# Nanobody replacements against a HigB family toxin

The target was a type II toxin-antitoxin system HigB family toxin from Sphaerotilaceae.

Target sequence: MNVVSQTRLRLFWTTHPTAKGSLANWYRTVSHARWTCFADVRKTYNSADLVGNFVVFNIGDYFRVVVDIAYATRHVYIKHVFTHPEYERWNP

Starting nanobody, numbered sequentially along the chain: EVQLLESGGGLVQPGGSLRLSCAASGRLTDVLMEAWFRQAPGKERELVSEISDNGNTDYADSVKGRFTISRDNSKNTLYLQMNSLKPEDTAVYYCNAITVSGNDVEDYWGQGTLVTVSS

Computed backbone of the complex, before any changes:
Amino acid sequence: MNVVSQTRLRLFWTTHPTAKGSLANWYRTVSHARWTCFADVRKTYNSADLVGNFVVFNIGDYFRVVVDIAYATRHVYIKHVFTHPEYERWNP
Amino acid sequence: EVQLLESGGGLVQPGGSLRLSCAASGRLTDVLMEAWFRQAPGKERELVSEISDNGNTDYADSVKGRFTISRDNSKNTLYLQMNSLKPEDTAVYYCNAITVSGNDVEDYWGQGTLVTVSS
């Protein structure tokens, strides 16, 4: 998938250094993935959730990545990167 | 230990151009992302541009259309082409690389190269 923008991940782990390893691995995995539907996403990340039009990834127990996926163009748009408390306060 | 080495900094007039280079002292494998950061006196270090292993690029809004990040895979060298330079581009420029091998994520930084834009 074409991930836009990896910069949101770098900015997040600059202030949350413990997220760097898991988010870098998430970006690597998604960048090489070829998803055509949400079922394909779940084959890669079985805990991924569909919340409205967003896909939410659990990155360890503490971090969440919220994306919008355009399957036809193979784009993944990073909308938010949250700690668990930030995600709990987020109202999509 | 692998070190990143920046070069190509210097003094240039407003509207001028510079090309920065970043080379590794040894082989880096499993490079996921490479970037240029800059730090002006009295300011925090900021991301200027980034390139991923897939060739995806990103730019700070302040440099879009003026700066171009690129990589020569045969020389394992990262470049930043800086055009239409402004006094606010004056900073120390750092290259960065992130490698991912299994669960190991490593972060490499250069020592920096000074860019001064002044009339």
């Amino acid at each position: 998938m074409n991930v836009v923008s990896q910069t949101r991940l770098r900015l997040f782990w600059t202030t949350h250094p413990t997220a760097k390893g898991s988010l870098a691995n998430w970006y690597r995995t998604v960048s090489h993935a070829r998803w055509t539907c949400f079922a394909d996403v779940r084959k890669t990340y079985n805990s991924a959730d569909l919340v409205g039009n967003f896909v939410v990834f659990n990155i360890g127990d503490y971090f969440r990545v919220v994306v919008d996926i355009a399957y036809a163009t193979r784009h993944v748009y990073i909308k938010h990167v949250f700690t668990h408390p930030e995600y709990e306060r987020w109202n999509p | 230990e692998v070190q990143l080495l920046e070069s190509g900094g210097g003094l240039v007039q407003p509207g001028g151009s510079l090309r920065l280079s970043c080379a590794a002292s040894g082989r880096l494998t499993d490079v996921l992302m490479e970037a240029w950061f800059r730090q002006a006196p009295g300011k925090e270090r900021e991301l200027v541009s980034e390139i991923s292993d897939n060739g995806n690029t990103d730019y700070a809004d302040s440099v879009k259309g003026r700066f171009t990040i690129s990589r020569d895979n045969s020389k394992n060298t990262l470049y930043l082409q800086m055009n239409s330079l402004k006094p606010e581009d004056t900073a120390v420029y750092y290259c960065n690389a992130i490698t991912v091998s299994g669960n190991d994520v490593e972060d490499y930084w250069g020592q920096g190269t000074l860019v001064t834009v002044s009339s």

All structures and binding effects described here were computed, and none was measured experimentally.

## N56F and I98P

The N56F/I98P mutant was predicted to bind far less tightly than the starting design. Binder N56 in CDR2 had hydrogen-bonded to target N2, and I98 in CDR3 had rested against target R10 and W13. Phenylalanine cannot make that side-chain bond and proline constrains the backbone, but without a reliable pose neither could be singled out.

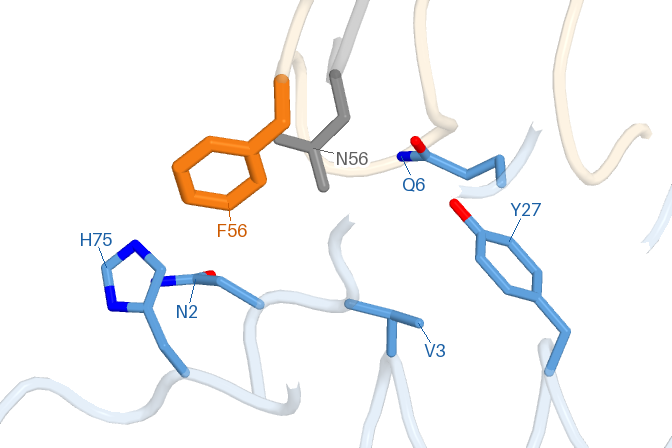
N56F is shown near target N2, V3, Q6 and Y27, with the old side chain gray, the new one orange and target residues blue. Here and below, any dashes link polar atoms that lie close in one sampled model; some don't hold up in repeat predictions, and the text doesn't count them.

## I51V and V100Y

With I51V and V100Y, predicted binding was comparable to the running best, still the starting design. Binder position 51 in CDR2 only grazed target Q6 either way. In CDR3, tyrosine kept valine's packing against target R28 but lost the backbone hydrogen bond to it. Gains and losses elsewhere may have balanced, and neither replacement was kept.

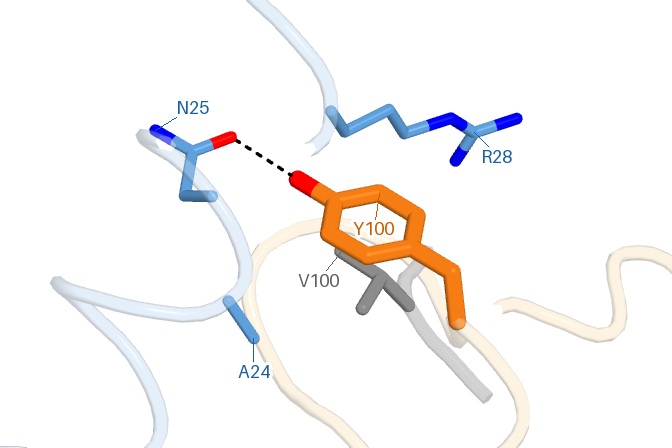
V100Y is shown with target A24, N25 and R28.

## M33F

M33F was expected to improve binding greatly, and it became the running best. This CDR1 position lay against target Q6, W13 and Y27 before and after. A rigid aromatic ring probably fitted that partly aromatic surface better than flexible methionine. Nearby, binder D53 took over from S52 in hydrogen-bonding to target Y27.

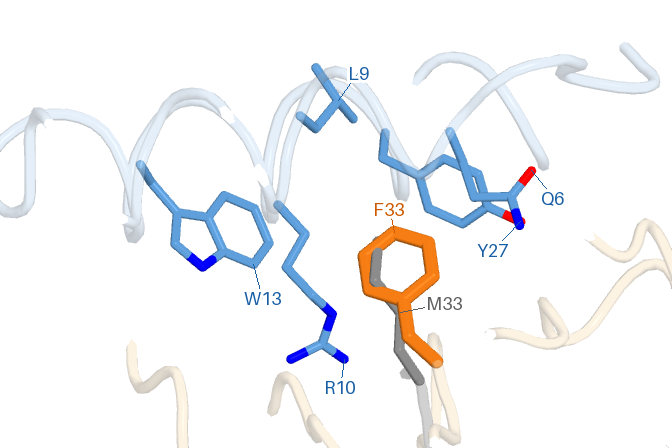
M33F is shown with target Q6, L9, R10, W13 and Y27.

## S52R and D53G

Following S52R and D53G in CDR2, predicted binding fell far below the running best. Binder S52 had touched target Q6, while D53 had packed and hydrogen-bonded with target Y27. Arginine may have crowded the site, and glycine removed the bonding side chain, but no dependable pose emerged to test either explanation.

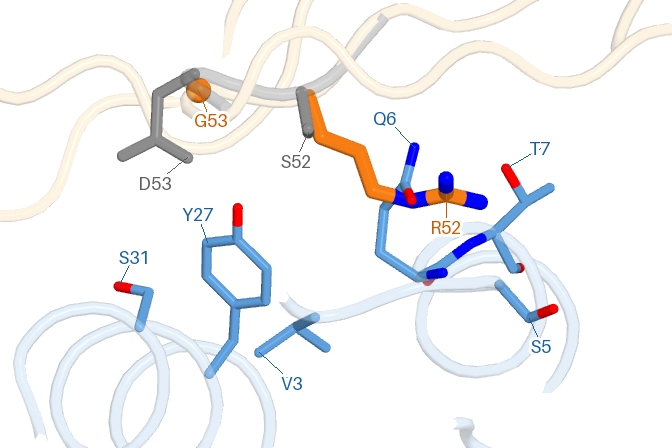
S52R and D53G are laid onto the earlier design's pose, near target Q6, T7, Y27 and S31.

## N96S and S101T

The mutant carrying N96S and S101T in CDR3 was modelled as binding far less tightly than the running best. Serine retained the hydrogen bond from position 96 to target R10, while position 101 lost a marginal contact with target R28. Binder L47 and E50 stopped packing against R10, and E50 lost its bond to target T7, suggesting a looser fit there.

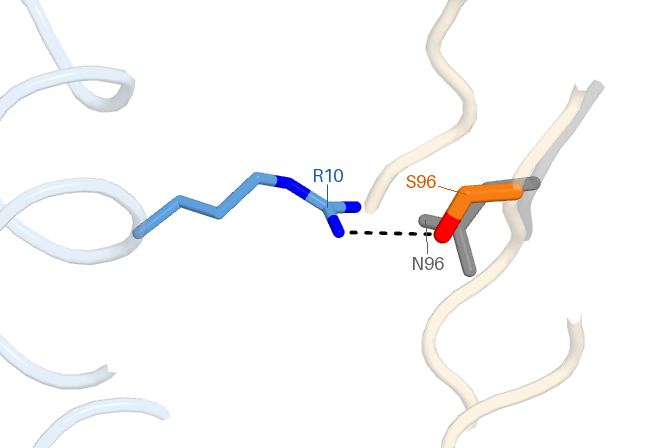
N96S is shown with target R10.

## D53S and V105E

The binder with D53S and V105E was a much weaker predicted hit than the running best. Serine gave up the packing and hydrogen bond that D53 had made with target Y27, although binder S52 regained a bond to it. In CDR3, V105 had covered target K20, G21 and A24, whereas glutamate retained only G21. Either loss could have mattered.

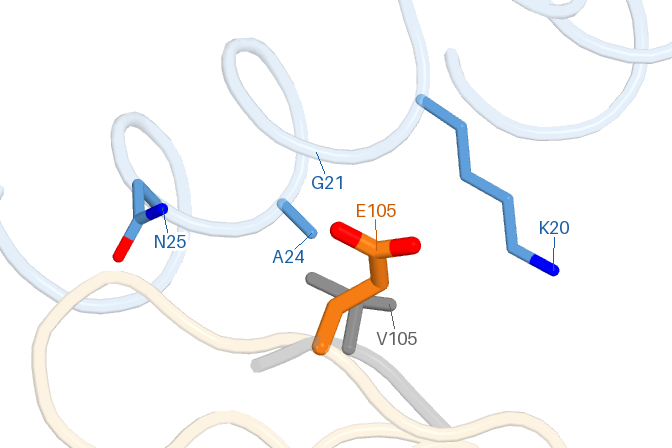
V105E is shown with target K20, G21, A24 and N25.

## N54D

N54D was expected to weaken binding sharply relative to the running best. Binder N54 in CDR2 had brushed target M1, N2, V3, Y27 and S31, while aspartate reached only the last two. The bonds from binder D53 to target Y27 and binder E50 to target T7 also disappeared. A second negative charge beside D53 may have unsettled the loop.

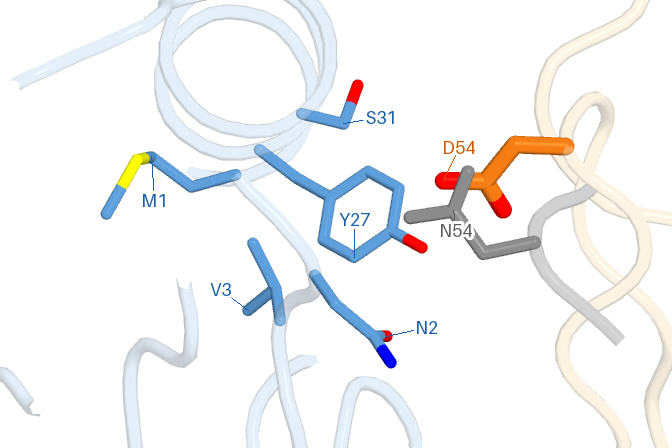
N54D is shown with target M1, N2, V3, Y27 and S31.

## D30G and V100M

Following D30G and V100M, predicted binding was enhanced, and this mutant became the running best. Glycine in CDR1 shed only a faint contact with target R28. Methionine lost valine's backbone bond to R28 but spread across target A24, N25 and R28. A long, flexible, nonpolar side chain plausibly suited this helix face, although its contribution was not isolated.

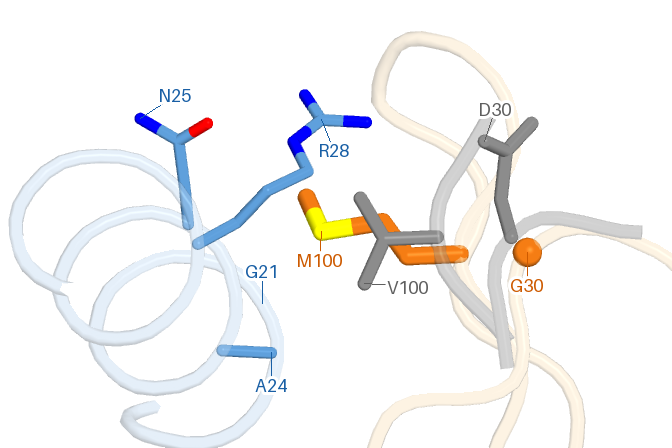
V100M and D30G are shown with target G21, A24, N25 and R28.

## N54D and D58H

The N54D/D58H mutant was predicted to bind less tightly than the running best. Aspartate again withdrew from the target's first three residues. Histidine at CDR2 position 58 still lay against target T7 but lacked the former hydrogen bond. Since N54D had already been unfavorable alone, the cost of D58H remained uncertain.

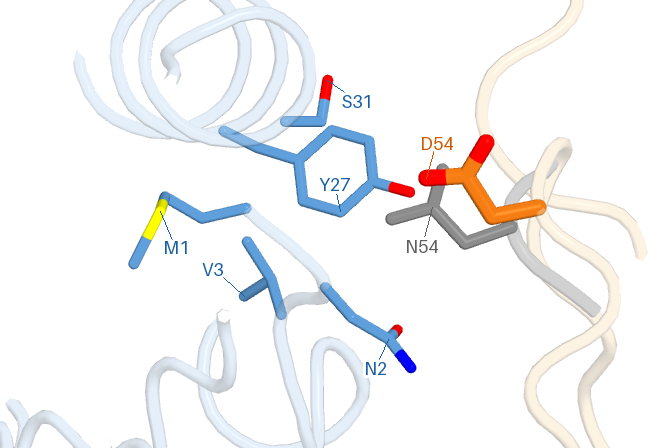
N54D is shown beside target M1, N2, V3, Y27 and S31.

## A35W and M100E

With A35W and M100E, the binder was a far weaker predicted hit than the running best, and its pose was unresolved. Binder A35 in CDR1 had only skimmed target R10, but there may have been no room for tryptophan. Glutamate put a charge where methionine had packed against target A24, N25 and R28. The two effects could not be separated.

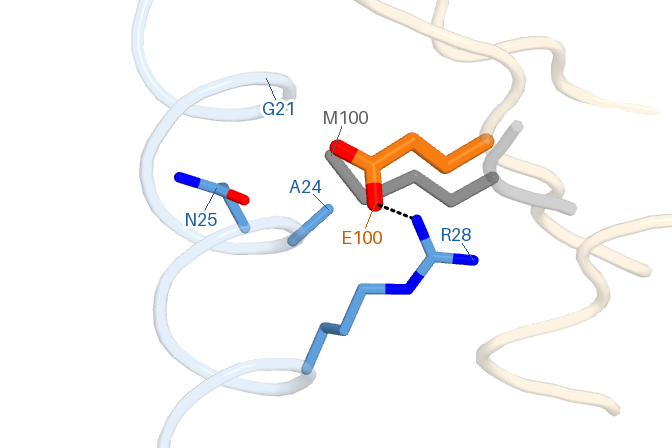
M100E is shown with target G21, A24, N25 and R28.

## V105E

V105E alone was expected to leave binding about as it was, and it was not kept. Both side chains lay against target K20, and glutamate formed no salt bridge with it. This tolerance pointed to D53S as the likelier problem in the earlier pair, although the running best had since changed.

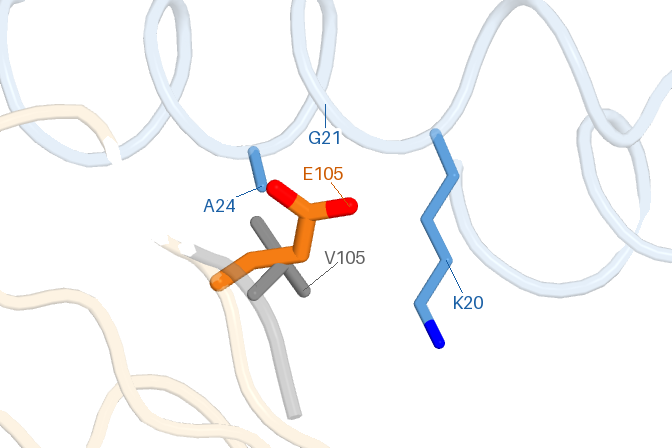
V105E is shown beside target K20, G21 and A24.

## N54Q and I98L

Following N54Q and I98L, predicted binding was stronger, making this the running best. Where asparagine had made only glancing contacts, glutamine hydrogen-bonded to the backbone of target M1, V3 and S31 and packed against N2. Its extra methylene probably brought the amide within reach. Position 98 shifted from target R10 to W13, and binder D107 gained a salt bridge to R10. Either replacement, or both, could have produced the gain.

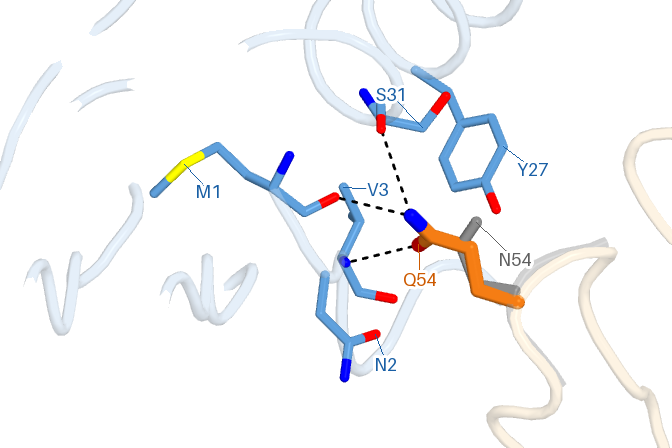
N54Q is shown with target M1, N2, V3, Y27 and S31.

## V105I

The V105I mutant was predicted to bind about as tightly as the running best and was not adopted. Isoleucine stayed against target K20 and traded contact with A24 for G21. The extra carbon apparently offered little at this tolerant position.

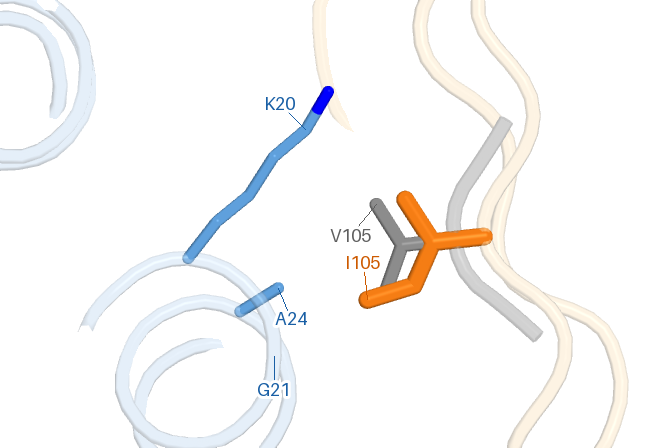
V105I is shown with target K20, G21 and A24.

## G102E

The binder with G102E in CDR3 was a comparable predicted hit, so the running best stood. Glycine's backbone had hydrogen-bonded to target R28, whereas glutamate scarcely reached it. No salt bridge formed, and the contacts did not explain why losing the bond had no clear cost.

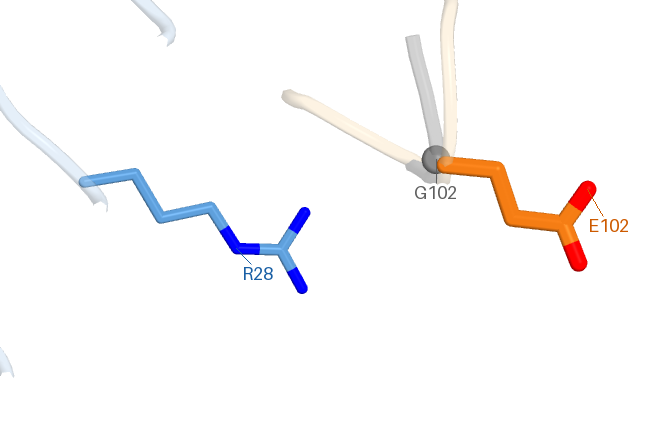
G102E is shown with target R28.

## E50Y and D107E

E50Y with D107E was expected to weaken binding greatly relative to the running best. Tyrosine in CDR2 kept the packing against target T7 and R10 but lost the R10 salt bridge and the hydrogen bonds to target Q6 and T7. In CDR3, E107 preserved the salt bridges to target R10 and K20. E50Y was therefore the likelier cause, though it was not tried alone.

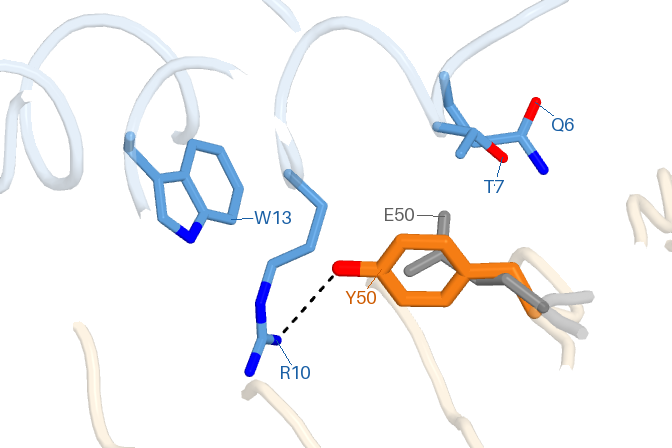
E50Y is shown with target Q6, T7, R10 and W13.

## F33W and D107H

Following F33W and D107H, predicted binding was greatly reduced from the running best. Tryptophan added target L9 and R10 to phenylalanine's contacts, while histidine lost the salt bridges to target R10 and K20. Losing the negative charge plausibly outweighed the wider packing, though the larger ring may itself have fitted poorly.

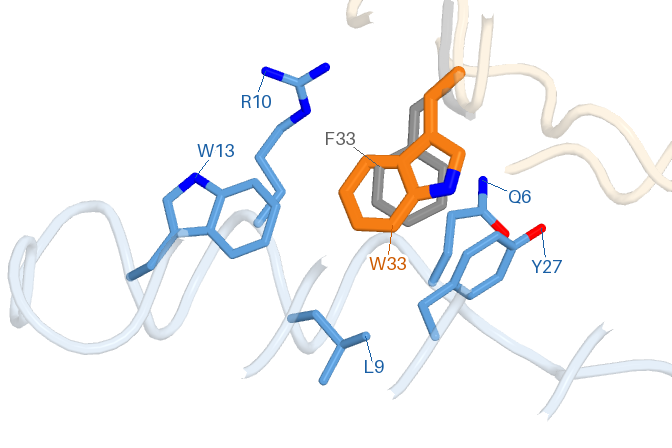
F33W is shown with target Q6, L9, R10, W13 and Y27.

## The final design

The best design overall carried D30G, M33F, N54Q, I98L and V100M. It was predicted to bind far better than the start, with a confidently modelled interface.

Final sequence: EVQLLESGGGLVQPGGSLRLSCAASGRLTGVLFEAWFRQAPGKERELVSEISDQGNTDYADSVKGRFTISRDNSKNTLYLQMNSLKPEDTAVYYCNALTMSGNDVEDYWGQGTLVTVSS

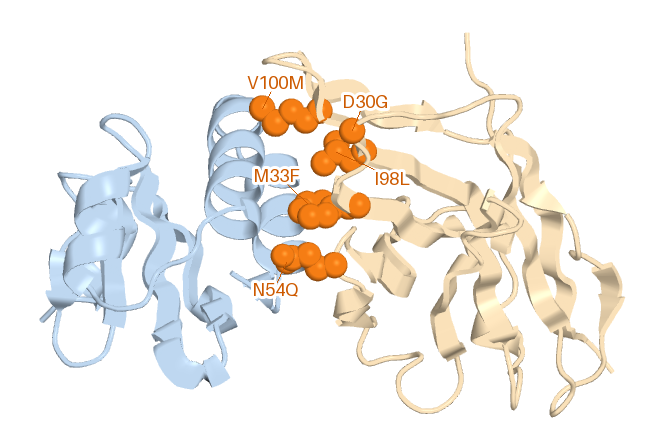
The final complex is shown with the target pale blue, the binder pale orange and the side chains that differ from the start as orange spheres.

## What the predictions favored

The clearest preference was for phenylalanine at binder position 33, against target Q6, W13 and Y27, the only gain traced to a single replacement. Around target R10, the predictions favored acidic side chains at binder 50 and 107, the latter also pairing with target K20. Binder F37 and N96 completed that site.

In CDR2, the favored design had D53 bonding to target Y27, N56 to target N2 and V3, D58 to target T7, and a long neutral amide at 54 reaching the target backbone. In CDR3, it had nonpolar leucine at 98 against target W13 and methionine at 100 along target A24, N25 and R28. Several of these preferences rested on paired replacements. Binder positions 102 and 105 tolerated the changes tried singly, without predicted benefit.

The predictions argued against aspartate at binder 54 and, less directly, against removing the acids at 50, 53 and 107. Bulky residues at 35 or 52, proline at 98 and glutamate at 100 appeared only in pairs that lacked a reliable pose, and so warranted caution. Placing glutamate near a target lysine or arginine did not by itself create a salt bridge.